An isoleucine sits on an exposed stretch of helix in the target, a four-helix bundle copper-binding protein. Leucine, valine, methionine and a glycine extend it into a largely nonpolar patch, bordered by threonine, aspartate and asparagine.

Target sequence: MPHEAKCPCKSNHEKENDMNRREMLMGVAAAAATITTGRAFAESHEHMDHTHMAHDHVSNPNQKLIDAAADCVSKAQLCLSHCIVSMGKGETDLAACANSASQVEATCATLQKLAALNSKRLAAYAKVAMDICKDCEEECKKTEKHPECKACMEACAACYKECKKLVG

Starting design, an 80-residue minibinder: GEERREALKELLWLLEFANDDKMPIGKQLVAAYQAVNAAPDANSAAARRRRQMLQIIIVRLYESKHENQQIEARIRRELA

Here is the predicted structure of the unmutated complex.
């Protein structure tokens, strides 16, 4: 017996004229906007101490963690973007990887900053961050046929390893 | 038994209703995400906030859809 013929909740959605026009306008804007990168804002990574005086061989004691966290941020951003677009095309089994990548992006951005500052709270934060990296590694492994997920998995594994060294 | 089988059929009907493909909200949200990324002001603070909100919403929406699809597949195998 066709119960769906009597479901009235669908009648208003059939005529989403405002949504269709907004989607059409968004599609036109997306097609027109690929010609320019606004890299001016992303390009100003002005490190105030990018040159050291003399022979200073002392590096940040957390440099390996800083580098691993930065790579995690980069790879997680690419993975999340890929997963979102792919899920819109029907690949919904990327949702757990996307959720994990979103968490890693935020967590590792903070981890990078705390490590650069040698915060007294770094070890406590890294303990949580390593678990988030491990969770993301495990989720991205399930979808590693996607190069973006594989790269994120590997970055998460490396960041986990550096956190582990710090916390014991 | 017969009561369990009937309960599974009702649950399957609810999950199919929840996953109705006639409501393409997910695709509309992904299109909005792509439009924010392609806009001339994509690197503005406002655009970054919009992007983050869309990422959260899209991920949670599709996470729910995927979980429902897994449950549906399991129920269909048991009813077969």
């Amino acid at each position: 017996m066709p119960h769906e013929a009597k479901c009235p909740c669908k009648s208003n959605h059939e005529k989403e004229n405002d949504m269709n026009r907004r989607e059409m306008l968004m599609g036109v804007a997306a097609a027109a906007a690929t010609i320019t990168t606004g890299r001016a804002f992303a390009e100003s990574h002005e490190h105030m101490d990018h040159t050291h005086m003399a022979h200073d061989h002392v590096s940040n004691p957390n440099q390996k963690l800083i580098d691993a966290a930065a790579d995690c941020v980069s790879k997680a951003q690419l993975c999340l973007s890929h997963c979102i677009v792919s899920m819109g095309k029907g690949e919904t089994d990327l949702a757990a990887c996307a959720n994990s990548a979103s968490q890693v992006e935020a967590t590792c951005a903070t981890l990078q900053k705390l490590a650069a500052l040698n915060s007294k709270r770094l070890a406590a934060y890294a303990k949580v961050a390593m678990d988030i990296c491990k969770d993301c590694e495990e989720e991205c492994k399930k979808t590693e046929k996607h190069p973006e997920c594989k790269a994120c998995m590997e970055a998460c594994a490396a960041c986990y390893k550096e956190c582990k060294k710090l916390v014991g | 038994g017969e009561e369990r089988r009937e309960a599974l059929k009702e649950l399957l009907w609810l999950l199919e209703f929840a996953n109705d493909d006639k409501m393409p909200i997910g695709k509309q949200l992904v299109a909005a995400y792509q439009a924010v990324n392609a806009a001339p002001d994509a690197n503005s603070a406002a655009a970054r906030r919009r992007r983050q909100m869309l990422q959260i919403i899209i991920v949670r929406l599709y996470e729910s859809k995927h979980e429902n699809q897994q449950i549906e597949a399991r129920i269909r195998r048991e009813l077969a």

All structures and binding effects described here come from computation, not from experiment.

On the binder's first helix, Val30 and Tyr33 rest against target Ile84, Gln34 meets target Val85, and Phe17 reaches target Cys7. On its second helix, Gln55 and Ile58 also touch Ile84, while Val59, Tyr62, Glu63, His66 and Gln69 line the target surface from Met87 to Asn99. Each variant is made from, and compared with, the best design so far, initially the starting design.

What do Q28S and V30F do on the binder's first helix?

Prediction: The variant is predicted to bind more weakly and is set aside. Binder Gln28 has no stable contact, whereas Val30 lies against target Ile84 and Gly88. Glycine lets a neighbouring helix come close, so a phenyl ring may be too bulky here, but the variant has no reliable pose to confirm it.

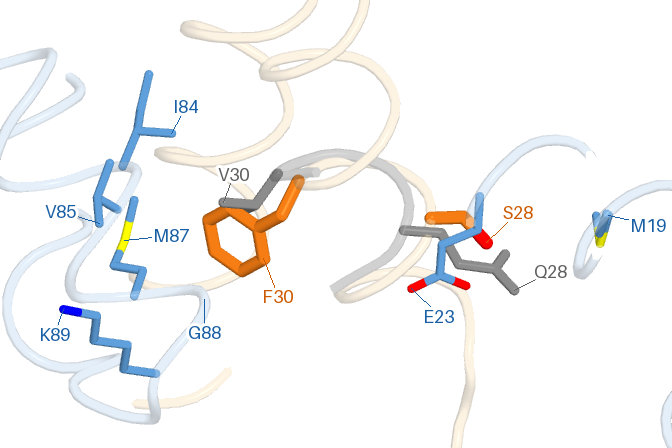
V30F and Q28S on the earlier pose near target Ile84, Val85 and Gly88, with old side chains gray, new ones orange and target residues blue. Here and below, any dashes link polar atoms that lie close in one sampled model; the text goes by what most predictions agree on, which may be fewer bonds.

How does the binder fare with K22V and V30L?

Prediction: Modelled binding is about the same, so the starting design stays. Binder position 22 makes no lasting contact with either side chain. Leu30 keeps target Gly88 but trades Ile84 for Val85, and binder Gln34 loses Val85 as the pose shifts. Leucine seems to rearrange the nonpolar contact without improving it.

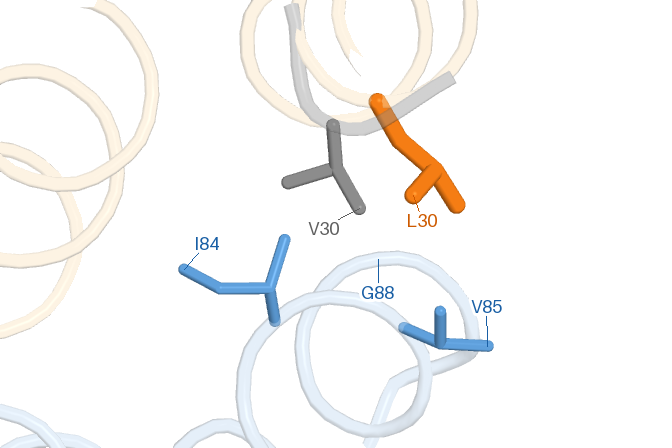
V30L beside target Ile84, Val85 and Gly88, with the old binder laid onto the new pose.

What follows from Y33A and E63D, one on each helix?

Prediction: This binder is far less likely to bind, by the model, and is dropped. Alanine removes the ring that covers target Ile84. Aspartate shortens a side chain that touches target Ala95 and hydrogen-bonds to Asn99. Either loss of reach could explain why no dependable pose emerges.

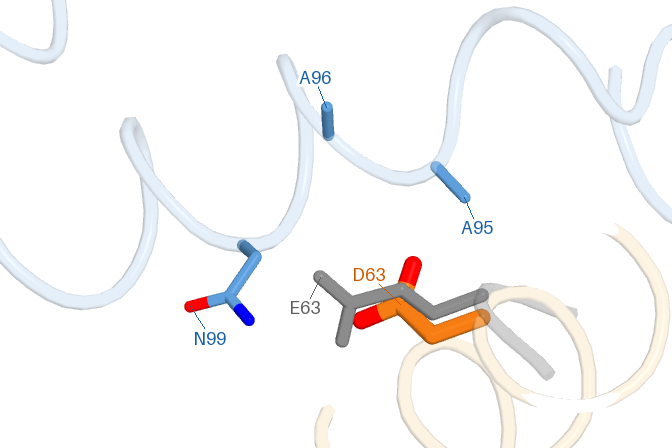
E63D on the earlier pose, near target Ala95, Ala96 and Asn99.

What happens when F17V accompanies V30L?

Prediction: The pair is predicted to destabilize the complex and is not kept. Binder Phe17 gives up the ring that reaches target Cys7, and position 30 grows beside target Ile84 and Gly88. The new pose is uncertain. Since V30L is tolerated alongside K22V, suspicion leans toward F17V, though that swap is never tested alone.

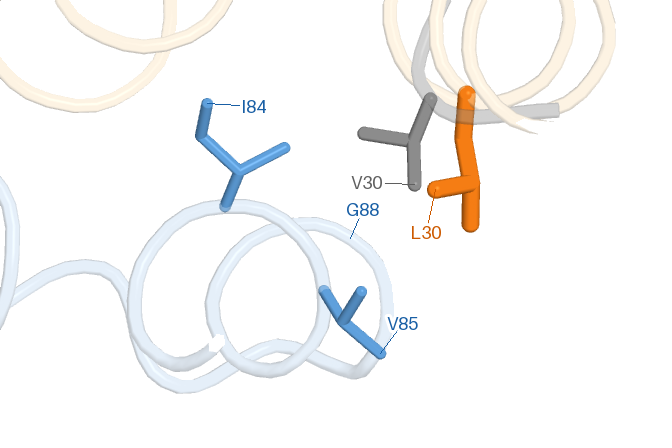
V30L on the earlier pose, near target Ile84, Val85 and Gly88.

How do Y33W and K65V affect the complex?

Prediction: The variant is predicted to bind much more tightly and becomes the best design so far. It takes a different pose, in which binder Trp33 spans target Ser81, Ile84 and Val85, where tyrosine meets only Ile84. On the second helix, Val65 rests on target Thr92, while lysine has no steady partner. A broader ring suits the nonpolar patch, and valine can meet threonine's methyl group, so either swap may contribute.

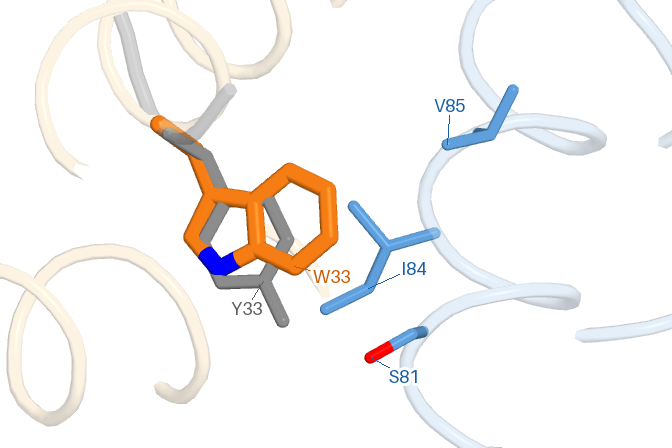
Y33W beside target Ser81, Ile84 and Val85, with the old binder laid onto the new pose.

What do Y62M and H66T do on the second helix?

Prediction: Weaker binding is predicted, and neither swap is carried forward. Binder Tyr62 covers target Met87, Gly88 and Thr92, but methionine retains only Met87. Binder His66 lies against target Thr92 and Asp93, whereas threonine, in a shifted pose, hydrogen-bonds to the Thr92 backbone. That bond apparently cannot replace the surface the rings cover.

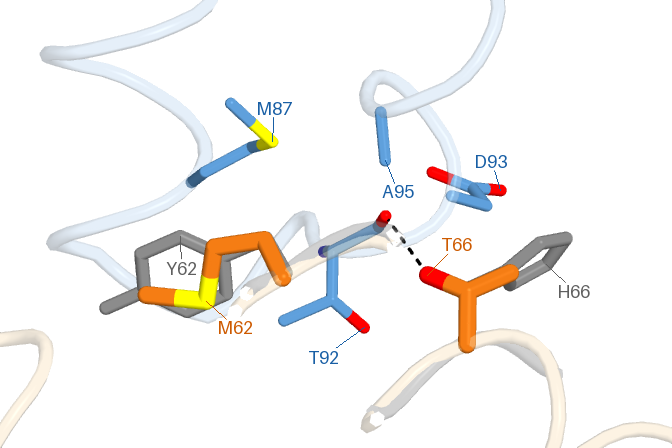
Y62M and H66T near target Met87, Thr92 and Asp93, with the old binder laid onto the new pose.

Where do M23H and V65S lead?

Prediction: They are predicted to destabilize the complex severely and are discarded. Binder Met23 only grazes target Gly90 and Thr92, while Val65 sits against Thr92. Small, polar serine may give up that nonpolar contact, but the model cannot place this variant reliably, and the histidine may share the blame.

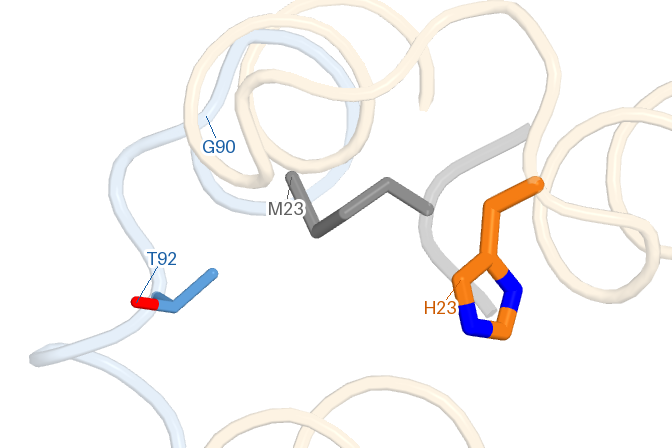
M23H on the earlier pose, near target Gly90 and Thr92.

What if leucines enter the second helix through E63L and V65L?

Prediction: By the model, binding becomes far less likely, so Glu63 and Val65 stay. A leucine side chain at binder position 63 cannot reproduce the hydrogen bond to target Asn99. At 65, it may be too long for the space beside target Thr92. With no trustworthy pose, both explanations are inferences.

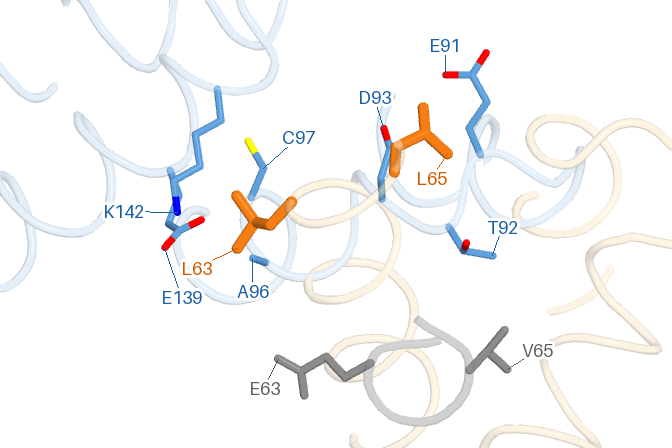
E63L and V65L on the earlier pose, near target Thr92, Asp93 and Ala96.

What comes of W33Y together with E72Q?

Prediction: This variant is predicted to bind more tightly and is now the best design so far. The pose changes, and binder Tyr33 touches target Ile84 without tryptophan's reach to Ser81 and Val85. Position 72, on the binder's second helix, loses a negative charge but has no stable contact before or after. These contacts do not explain the gain.

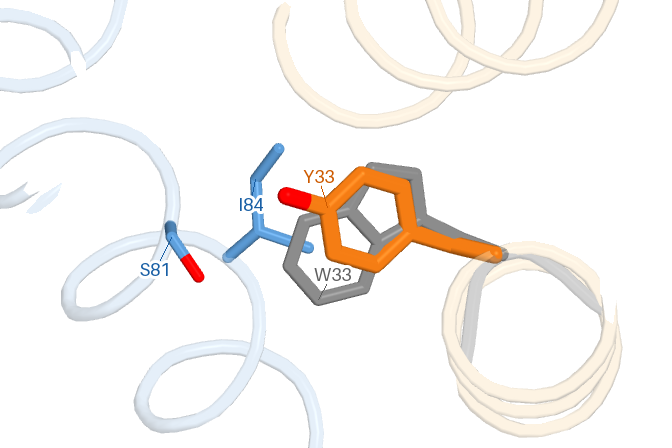
W33Y beside target Ser81 and Ile84, with the old binder laid onto the new pose.

How does the design respond to A31K and A39Y?

Prediction: It is predicted to bind far more weakly, and both alanines stay. Neither binder Ala31, on the first helix, nor Ala39, in a loop, steadily touches the target, and the variant has no clear pose. Larger side chains might disturb the binder's fold or approach, but the contacts offer no explanation.

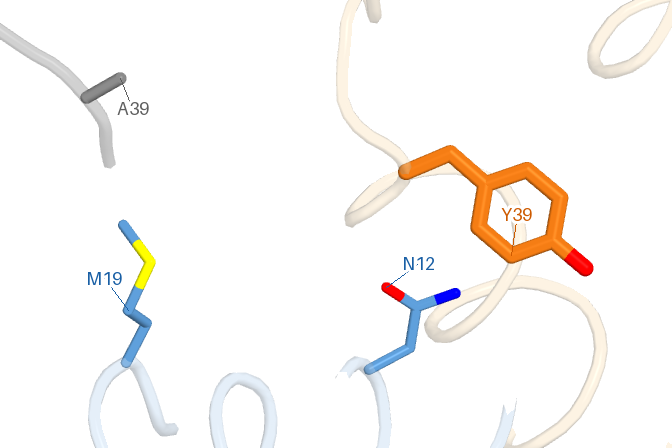
A39Y on the earlier pose, near target Asn12 and Met19.

What is the effect of M23Y with Y62I?

Prediction: A large destabilization is predicted, and the variant is dropped. Binder Met23 has no lasting contact in the best design so far, while Tyr62 lies across target Met87, Gly88 and Thr92. A flat ring can settle over a glycine in a way that short, branched isoleucine probably cannot. The new pose is unresolved, however, and neither swap is isolated.

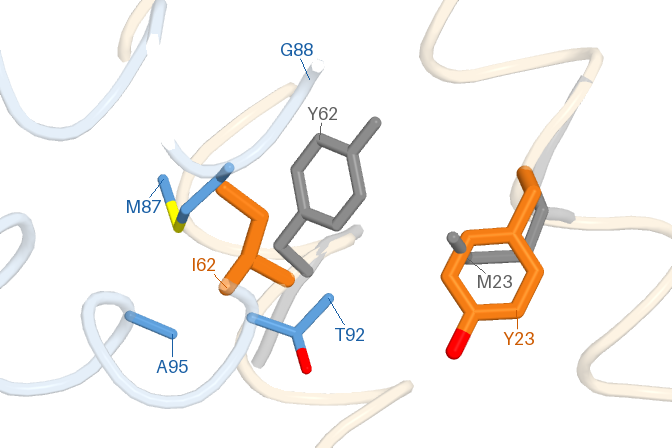
Y62I and M23Y on the earlier pose, near target Met87, Gly88 and Thr92.

How do A39S and H66R compare with the best design so far?

Prediction: The variant is less likely to bind, by the model, and is passed over. Binder loop position 39 still has no steady partner. At 66, histidine touches target Thr92 and Asp93, while arginine meets Asp93 and Ala95 in a shifted pose. A positive charge near aspartate looks attractive, but it may not make up for leaving Thr92.

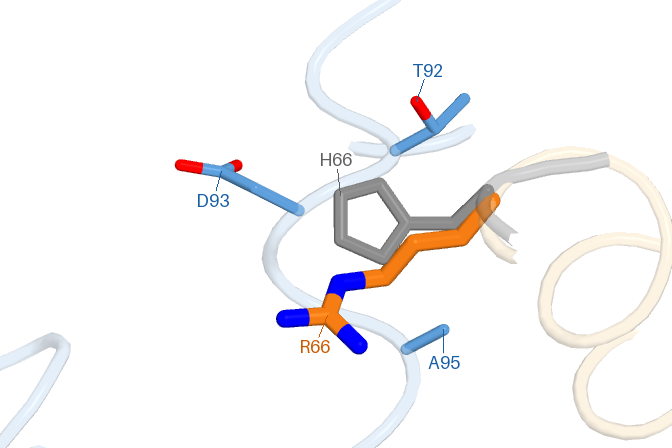
H66R beside target Thr92, Asp93 and Ala95.

What happens when Q34K is paired with Y62I?

Prediction: The binder is predicted to bind much more weakly, so neither swap is kept. Binder Gln34 only brushes target Val85, whereas Y62I again removes the ring over target Met87, Gly88 and Thr92. No convincing pose is found. Two large setbacks sharing Y62I suggest that the tyrosine matters, although each includes another swap.

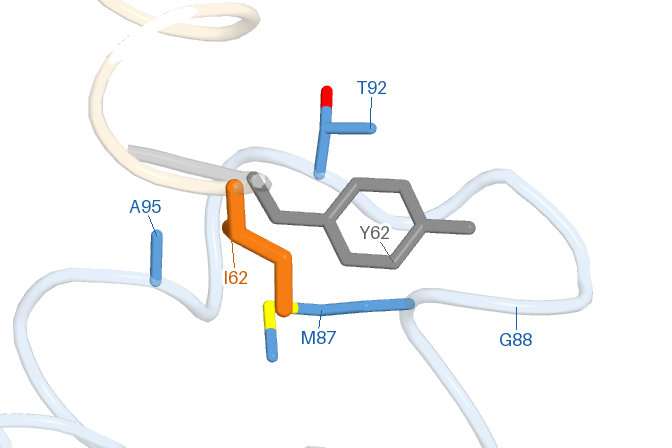
Y62I on the earlier pose, near target Met87, Gly88 and Thr92.

What do the nonpolar swaps Q34V and A39L bring?

Prediction: They are predicted to destabilize the complex greatly and are left behind. Binder Gln34 has only a glancing contact with target Val85, and Ala39 has no steady one, so lost contacts hardly explain it. Valine suits a helix less well than glutamine, and leucine might alter the loop, but no reliable pose supports either idea.

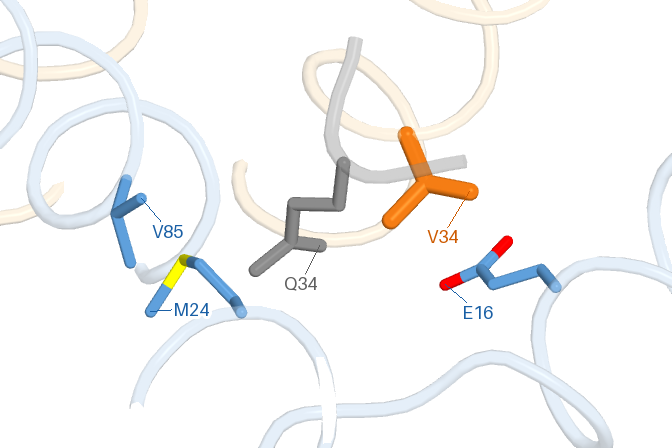
Q34V on the earlier pose, near target Glu16, Met24 and Val85.

And what about the polar swaps M23S and V30N?

Prediction: The model makes this variant far less likely to bind, and it is set aside. Binder Met23 has no firm contact to lose, but Val30 fits against target Ile84 and Gly88. Asparagine would put an amide on a surface with few hydrogen-bond partners, a plausible cost, although the variant's placement is uncertain.

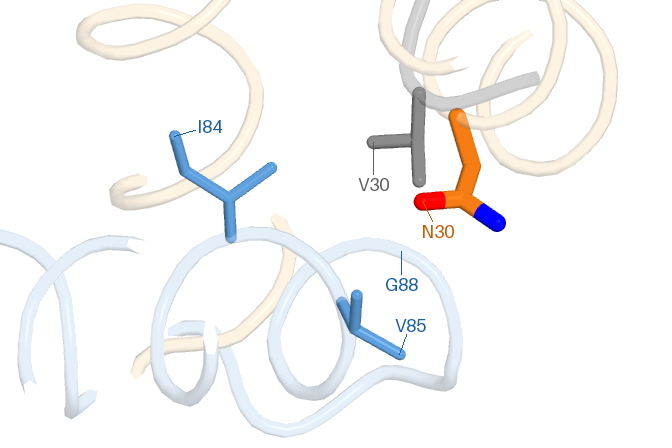
V30N on the earlier pose, near target Ile84, Val85 and Gly88.

How does the complex fare with P24L and V65L?

Prediction: Much weaker binding is predicted, and the best design so far stands. Binder Pro24 has no stable contact, Val65 touches target Thr92, and the variant lacks a dependable pose. Both variants carrying Leu65 fare badly, hinting at limited room there, though losing proline could also alter the first helix.

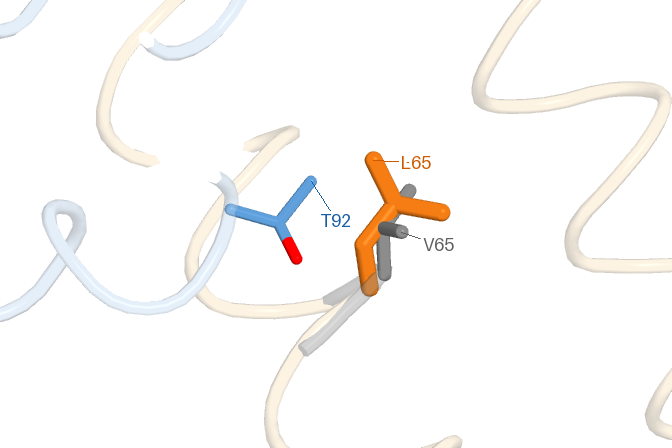
V65L on the earlier pose, near target Thr92.

What results from the charge changes A35E and E63K?

Prediction: The variant is about as likely to bind, by the model, and is not adopted. Binder position 35, on the first helix, has no steady contact either way. Lys63 still lies along target Ala95 and Asn99 but lacks glutamate's hydrogen bond, and binder Tyr62 loses target Gly88 as the pose shifts. Considering the aspartate and leucine variants too, a long side chain with a polar tip may matter more at 63 than its charge.

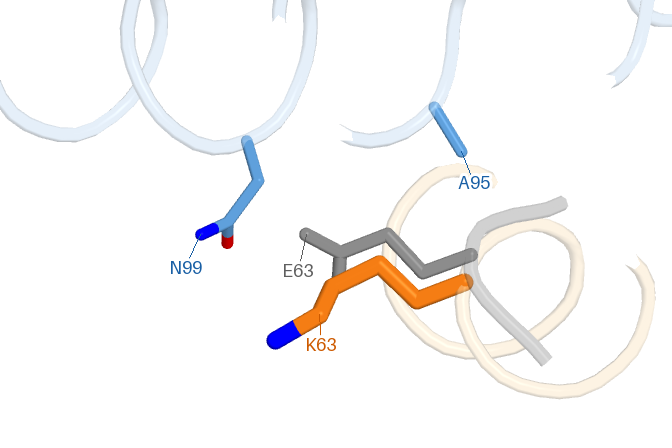
E63K beside target Ala95 and Asn99, with the old binder laid onto the new pose.

What do Y33W and I57E do together?

Prediction: They are predicted to stabilize the complex, and both are kept. Binder Trp33 again extends the contact from target Ile84 to Ser81 and Val85, while binder Val30 loses target Gly88 in a shifted pose. Position 57, on the binder's second helix, makes no lasting contact with either side chain, and glutamate may suit it if it faces water. Tryptophan cannot take sole credit, since paired swaps in both directions at 33 improve the prediction.

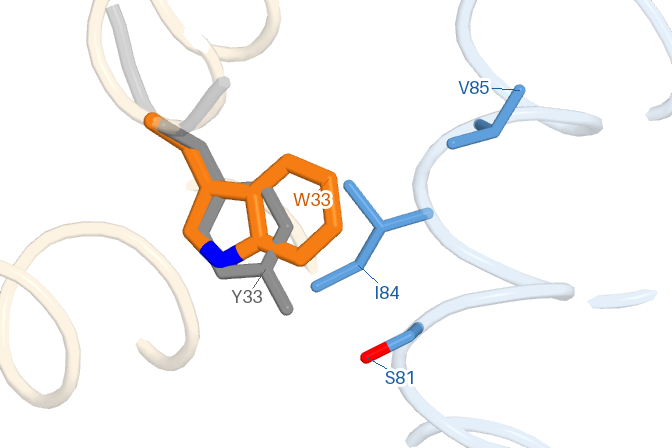
Y33W beside target Ser81, Ile84 and Val85, with the old binder laid onto the new pose.

The best design overall carries Y33W, I57E, K65V and E72Q. It is predicted to bind far more tightly than the starting design, and its interface is modelled with confidence.

Final sequence: GEERREALKELLWLLEFANDDKMPIGKQLVAAWQAVNAAPDANSAAARRRRQMLQIEIVRLYESVHENQQIQARIRRELA

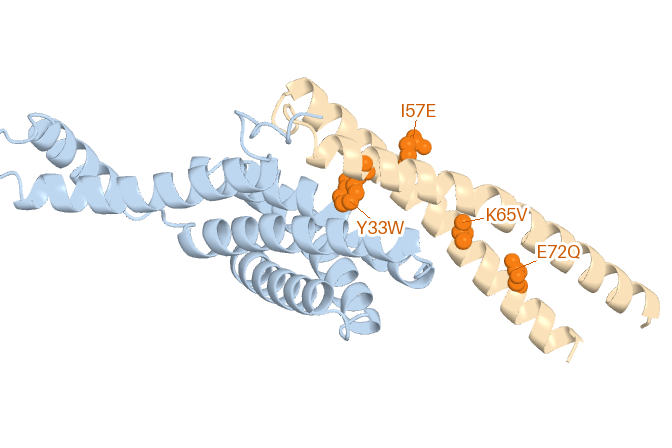
The final complex, with the target pale blue, the binder pale orange and the side chains that differ from the start as orange spheres.

The predictions favor a binder that surrounds target Ile84, using a modest aliphatic side chain at 30 and an aromatic ring at 33, alongside the unvaried Gln55 and Ile58. Tyrosine and tryptophan both serve at 33, with tryptophan covering more of the target helix. Along the binder's second helix, they favor Tyr62 over target Met87 and Gly88, and compact Val65 with His66 around target Thr92, to which binder Gln69 hydrogen-bonds. Beside binder Val59, a long, polar-tipped residue at 63 suits target Ala95 and Asn99.

Because every variant pairs two swaps, the cautions are inferences. In the binder, the predictions disfavor phenylalanine or asparagine at 30, alanine at 33, losing the rings at 62 and 66, aspartate or leucine at 63, and serine or leucine at 65. Positions outside the interface also call for care, as every variant that replaces the binder's loop residue Ala39 is predicted to bind more weakly.